A tryptophan, with its broad double ring, stood beside a methionine in one helix of the binding site on this target, a HAD family hydrolase. The binder was an 84-residue miniprotein. All the structures here were modeled, and every effect on binding should be read as a prediction drawn from them.

Target sequence: MNKLSFRGKNIIIFDLDGTIVRLPVDWMSLREKLFDEYKKTYRENCSFESISTCLNKIVEKNDEEVLENFFEIIRQYELENIYDNQPIKETIFFLDNLEKFGLSKSVKLAILSLNTRKAILSSLKLAKIIDKFDYIIGREDVRKWKPDPEGILRIQDFYKAKKEEMIYFGDLKKDILTGKSAGIDVFFIADLINFVNKKRGI

Starting binder: SAAEAVARFNFNLDADADDAERLLRKLARATGLDDDASSSSSDDDDGVSFSPRAKARILRSLHKSGVLSPDQFQFLKHRFFPPF

Backbone model:
Amino acid sequence: MNKLSFRGKNIIIFDLDGTIVRLPVDWMSLREKLFDEYKKTYRENCSFESISTCLNKIVEKNDEEVLENFFEIIRQYELENIYDNQPIKETIFFLDNLEKFGLSKSVKLAILSLNTRKAILSSLKLAKIIDKFDYIIGREDVRKWKPDPEGILRIQDFYKAKKEEMIYFGDLKKDILTGKSAGIDVFFIADLINFVNKKRGI
Amino acid sequence: SAAEAVARFNFNLDADADDAERLLRKLARATGLDDDASSSSSDDDDGVSFSPRAKARILRSLHKSGVLSPDQFQFLKHRFFPPF
Repeated sequence: MNKLSFRGKNIIIFDLDGTIVRLPVDWMSLREKLFDEYKKTYRENCSFESISTCLNKIVEKNDEEVLENFFEIIRQYELENIYDNQPIKETIFFLDNLEKFGLSKSVKLAILSLNTRKAILSSLKLAKIIDKFDYIIGREDVRKWKPDPEGILRIQDFYKAKKEEMIYFGDLKKDILTGKSAGIDVFFIADLINFVNKKRGI
Repeated sequence: SAAEAVARFNFNLDADADDAERLLRKLARATGLDDDASSSSSDDDDGVSFSPRAKARILRSLHKSGVLSPDQFQFLKHRFFPPF
């Protein structure tokens, strides 16, 4: 992984959960609900240990109406306790103070998240940063989910950007794999947090 | 015993997923929760992990009964049912 630098970066992409905010989702109850619904629908078991893996099986069946039902279930669980989500202070400080880190106000900010679109928008609104983001890719917007690069490539196409202008931050290994697969600079959010703290804590 | 198994387990970020699974199996046996729990499609040995549904049932029972502290419950829950 290269040393973190914003030289030449015009597009910054963020994951949401674990990167900008921490969402208070009951992931255990969600997986049980999805398991039950999948078994009811197909009379087959999928564990939902990886939720994207089981959703991809629905994509492979071309069952878009079923897929939309599963998105709705996920959305309901994400929104249930949405007002208890917690912003990640260092990320918020970075987003509120781009100029202190050598970035112009013209830099474009985007979201790439496995959360549903409404959960993303609600989280950004609660953190008072929704107006900072120009393009948002949520669960419903792609059919090849992380670590597949589809979402990053759509952001690239939207901005007509060169890969070397783009940087992606996430909190999980799948985010690193996503960025590498897309051919852009990618870092753990911990690297950004450390970078912010060094600029501030002197 | 269940208390001994919990006391021996290292509840930290480095805990192996396989170790967490072994703890859950030991706790299920010690508390009588494993008699109708099934793992994946295999039924041939003790090395087969519990299904996610069985894990959820066992964890909830261990939490309700007080075998797991709230922090221990949240640790295992996060290990077995992480965010996206």

At the outset, the binder's third helix lay against the target's Met28, Glu32, Asp36 and Ser47. The binder's tail, Phe81 through Phe84, ran past that tryptophan, Trp27. Each mutant was compared with the parent sequence, meaning the best design up to that point.

## Mutant 1: position 81

F81L was predicted to impair binding severely. In the binder's tail, Phe81 had rested against the target's Trp27, Met28 and Arg31, and with leucine there the model could not place the binder reliably. Leucine is also hydrophobic, but it is smaller and lacks a flat face, so it probably could not cover those side chains as the ring had. The parent sequence was retained.

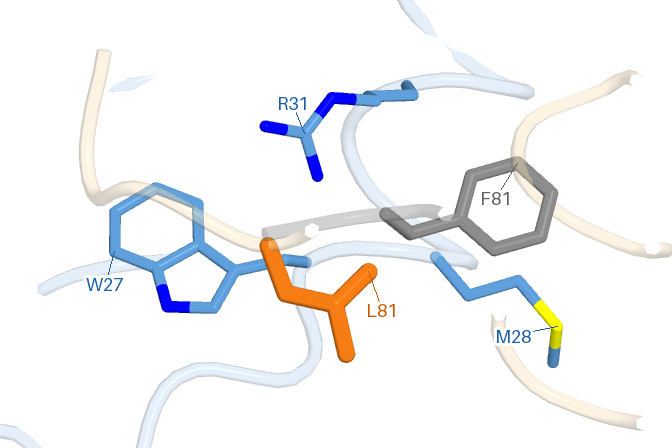
F81L beside the target's Trp27, Met28 and Arg31, with the old side chain in gray, the new one in orange and target residues in blue. Here and below, any dashes link polar atoms that lie close in one sampled model; a bond that most other predictions lack is treated as absent in the text.

## Mutant 2: positions 77 and 81

K77I with F81Q ranked far lower. Lys77, in the binder's fourth helix, had touched the target's Met28, so both replacements altered the covering of that methionine. No dependable complex emerged, and the pair was dropped. Losing the ring again was a plausible cause, especially to a polar glutamine, but the share due to K77I could not be separated.

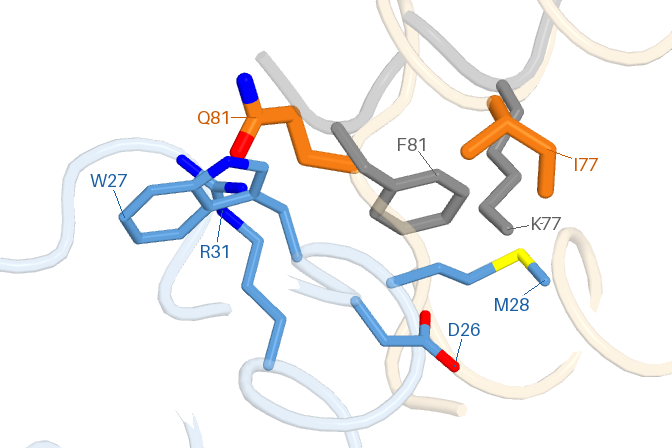
F81Q and K77I laid onto the earlier pose, near the target's Asp26, Trp27, Met28 and Arg31.

## Mutant 3: position 59

With L59Q, the binder was much less likely to bind, by the model. Leu59, in the third helix, had made no consistent contact with the target, yet the mutant had no well-defined binding position. The contacts did not explain this, although the leucine may have supported the binder's own fold. Leu59 stayed.

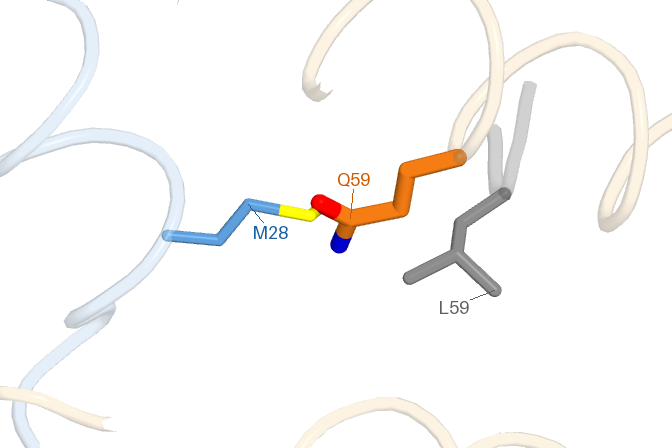
L59Q laid onto the earlier pose, with the target's Met28.

## Mutant 4: position 84

F84D was expected to enhance affinity. The binder's last residue, Phe84, had nestled among the target's Trp27, Ile51, Ile74, Leu114 and Asn115. Aspartate kept only Trp27 and Ile51 from that group, but formed salt bridges with the target's Arg139 and Lys174. It also hydrogen-bonded to the backbone of Ile51 and, through its own backbone, to Lys174.

A spot that had held an aromatic ring thus had positive charges within reach. Pairing with them apparently outweighed the lost packing, which included the contact between the binder's Phe81 and the target's Arg31. This mutant became the parent sequence.

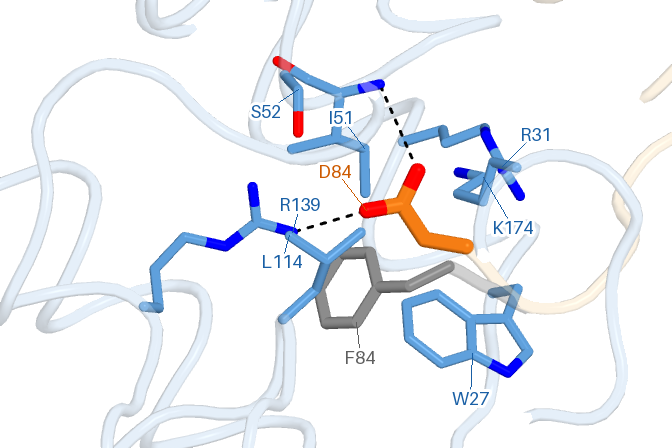
F84D among target residues including Trp27, Ile51, Leu114, Arg139 and Lys174.

## Mutant 5: positions 38 and 53

S38E and R53P together made a better predicted binder. Neither residue at binder loop position 38 engaged the target consistently. Near the start of the third helix, Pro53 preserved the arginine's contact with the target's Phe35 but gave up its salt bridge to Asp36. Elsewhere, the binder's Phe81 regained the target's Arg31, while Asp84 lost its hydrogen bond to the target's Ile51.

Proline often suits the first turn of a helix and can stack against an aromatic ring, which may have helped, though neither replacement was tested alone. Both were carried forward.

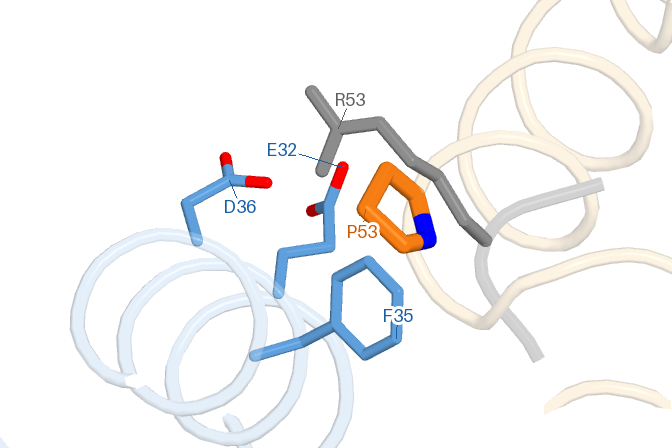
R53P near the target's Glu32, Phe35 and Asp36.

## Mutant 6: positions 70 and 80

The model ranked the combination of P70D and F80L higher. Both positions lay in the binder's fourth helix, without lasting target contacts before or after. The hydrogen bond from the binder's Asp84 to the backbone of the target's Ile51 returned, so the helix may have presented the tail a little differently. That link was only an inference and could not be assigned to either replacement. Both joined the parent sequence.

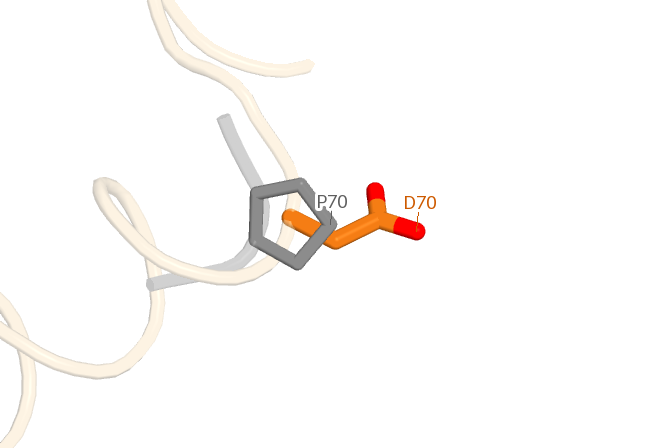
P70D, with no target residue close enough to be drawn.

## Mutant 7: position 40

S40V was predicted to improve binding. Ser40, in the binder's first strand, had not held on to the target, whereas valine settled against the target's Phe35, Asn45 and Ser47. The binder's nearby Glu38 also gained a hydrogen bond to Asn45. Valine favors strands and offers a compact nonpolar surface, which likely suited the exposed ring of Phe35. The replacement was kept.

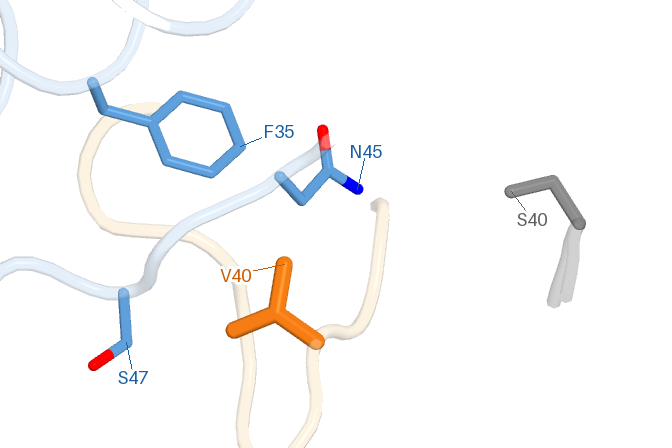
S40V with the target's Phe35, Asn45 and Ser47, the old binder laid onto the new pose.

## Mutant 8: position 8

R8G left predicted affinity essentially unchanged. This position in the binder's first helix had no regular contact with the target as either arginine or glycine, consistent with the lack of effect. The parent sequence kept Arg8.

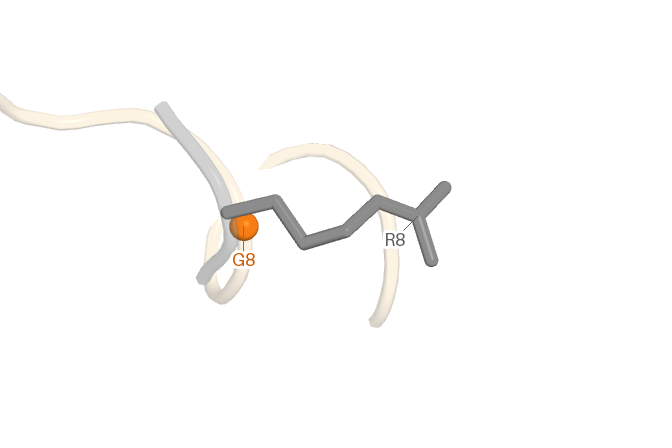
R8G, with no target residue near enough to show.

## Mutant 9: positions 60 and 82

Combining R60K and P82N was expected to reduce affinity sharply. Arg60, in the binder's third helix, had lain along the target's Met28, hydrogen-bonded to Ser29 and formed a salt bridge with Glu32. In the tail, the backbone of Pro82 had hydrogen-bonded to the target's Arg31.

The mutant could not be positioned with any certainty and was discarded. Lysine retains the charge but lacks arginine's broad, flat array of hydrogen-bond donors, while asparagine would loosen a backbone that proline had restrained. Either change, or both, could have been responsible.

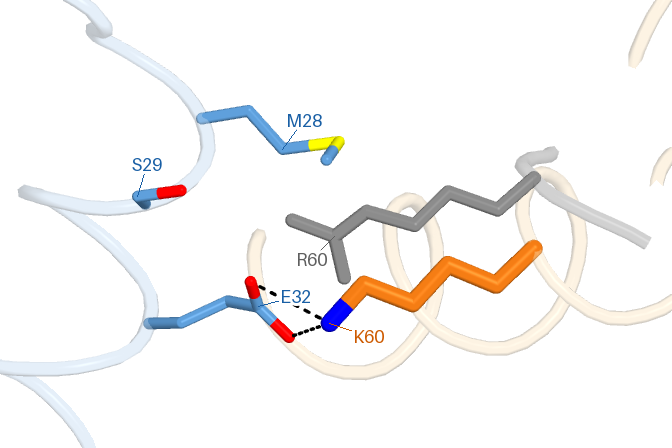
R60K beside the target's Met28, Ser29 and Glu32.

## Mutant 10: position 41

S41E ranked about level with the parent sequence. Serine and glutamate at this position in the binder's first strand each only grazed the target's Ser47, so the added charge seemed to have found no partner. The replacement was not adopted in this round.

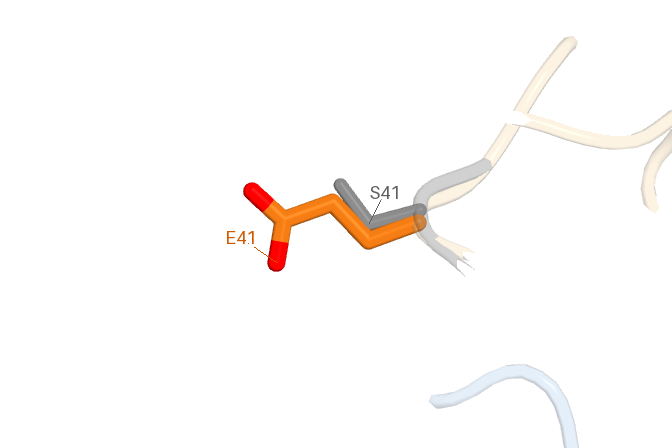
S41E, with no target residue within drawing range.

## Mutant 11: positions 35, 41 and 49

A mutant carrying D35L, S41E and S49T was more likely to bind, by the model. Binder loop position 35 remained clear of the target, and Glu41 again only brushed the target's Ser47. In the second strand, Ser49 had hydrogen-bonded to the target's Glu49, which threonine scarcely reached. The binder's Lys55 also lost its salt bridge to that glutamate.

These contacts did not account for the gain. Since S41E alone had been neutral, the other replacements were likelier contributors, perhaps through the binder's own structure. All three were carried forward.

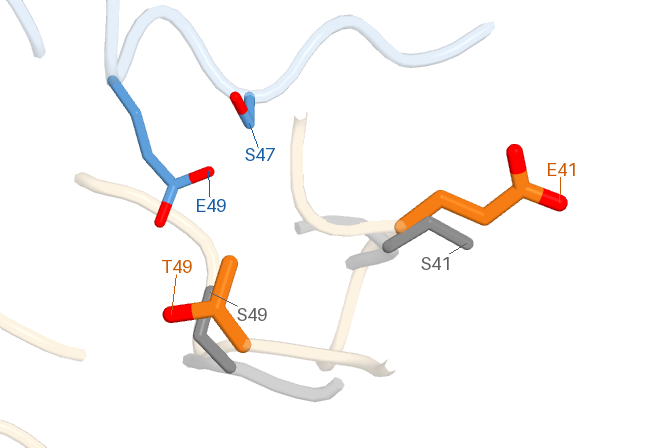
S49T and S41E near the target's Ser47 and Glu49.

## Mutant 12: positions 49 and 82

T49K plus P82H gave a poorer predicted binder. Unlike threonine, the binder's Lys49 leaned on the target's Glu49 and formed a salt bridge with it. His82 preserved the backbone hydrogen bond to the target's Arg31, and the binder's Asp84 gained a salt bridge to that arginine. The new charge pairs were not enough, possibly because the tail had lost proline's stiffness. Neither replacement was kept.

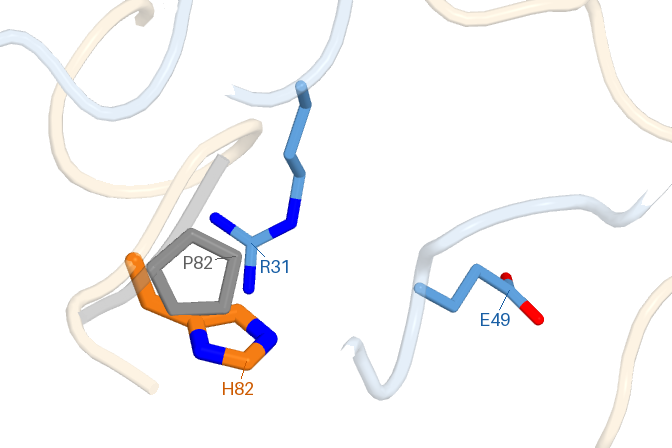
P82H with the target's Arg31 and Glu49.

## Mutant 13: positions 41 and 82

E41H paired with P82H ranked lower. The binder's His41 was as marginal to the target's Ser47 as glutamate had been. His82 again kept the backbone bond to the target's Arg31, and Asp84 again paired with that arginine. Every mutant lacking Pro82 had fared worse, suggesting that its ring mattered, although each carried a second replacement. The parent sequence stood.

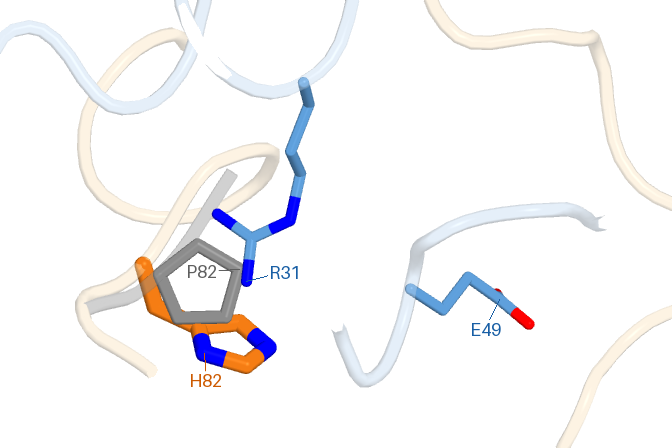
P82H in this mutant, shown with the target's Arg31 and Glu49.

## Mutant 14: positions 41 and 56

E41I and A56L together were predicted to impair binding greatly. Ala56, in the binder's third helix, had fitted against the target's Met28 and Glu32, and the mutant yielded no trustworthy arrangement of the two proteins. Leucine may have been too bulky for that space. Position 41 lay at the fringe and had tolerated both serine and glutamate, making A56L the stronger suspect, though an unproven one. Both were dropped.

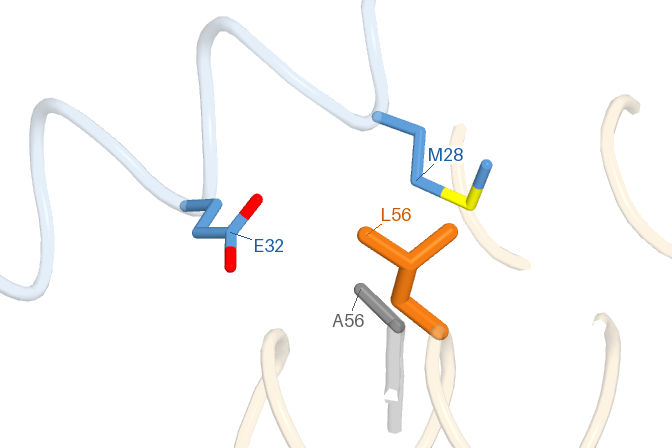
A56L next to the target's Met28 and Glu32.

## Mutant 15: positions 40 and 43

V40N with D43Q was expected to reduce affinity. The binder's Asn40 lost the valine's contacts with the target's Phe35, Asn45 and Ser47. In the adjoining loop, Asp43 had hydrogen-bonded to the target's Ser47, to the backbone of Ser50 and, through its own backbone, to Glu49, despite the like charge. Gln43 merely skimmed the target's Asn45.

The binder's Glu38 also let go of the target's Phe35 and Lys39, and Ser42 lost its hydrogen bond to Glu49. Although the binder's Lys55 recovered its salt bridge to Glu49, this edge of the interface had largely loosened, which probably explained the decline. The pair was set aside.

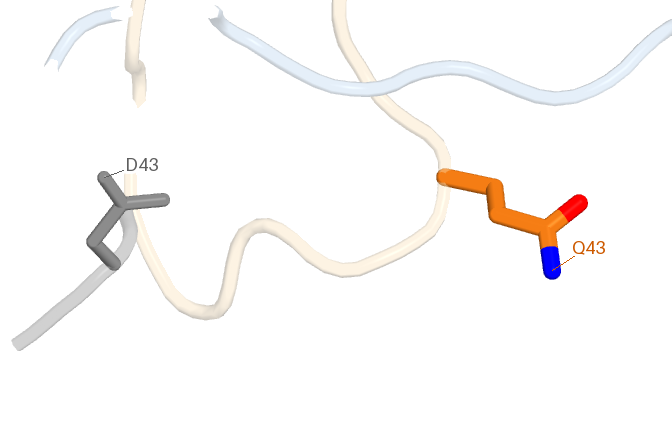
D43Q with the old binder laid onto the new pose and no target residue close enough to be drawn.

## What the predictions favored

Mutant 11 was the best design overall, ranking far above the start with a confidently modeled interface. It carried D35L, S38E, S40V, S41E, S49T, R53P, P70D, F80L and F84D.

Final binder: SAAEAVARFNFNLDADADDAERLLRKLARATGLDLDAESVESDDDDGVTFSPPAKARILRSLHKSGVLSDDQFQFLKHRLFPPD

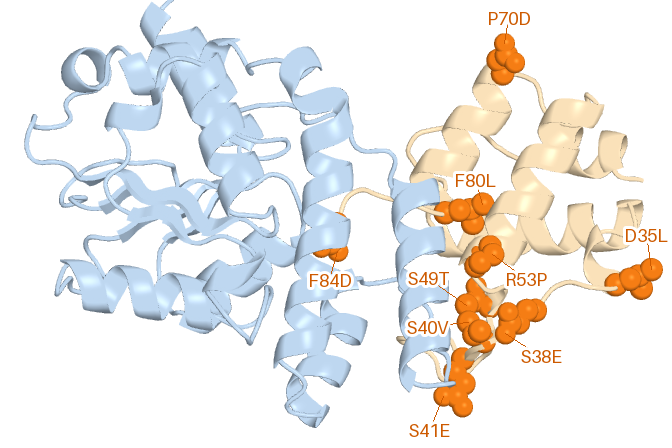
The whole final complex, with the target in pale blue, the binder in pale orange and side chains that differ from the start as orange spheres.

Around the target's Trp27, Met28 and Arg31, the predictions favored an aromatic ring at binder position 81, followed by prolines and an acidic residue at 84 that reached the target's Arg139 and Lys174. The best design also met the target's Met28 and Glu32 with a small Ala56 and a long, basic Arg60, while Lys77 touched Met28 and paired with Asp26.

At the target's Phe35, the predictions favored a compact nonpolar side chain at binder position 40, accompanied in the final design by Pro52, Pro53 and Glu38. The binder's Ser42 and Asp43 supplied hydrogen bonds to the neighboring target loop.

The clearest changes to avoid were removing the ring at binder position 81 and making Leu59 polar. Paired replacements also argued, less directly, against enlarging Ala56 or replacing Arg60, Pro82, Val40 or Asp43. Extra salt bridges were no guarantee of better predicted binding.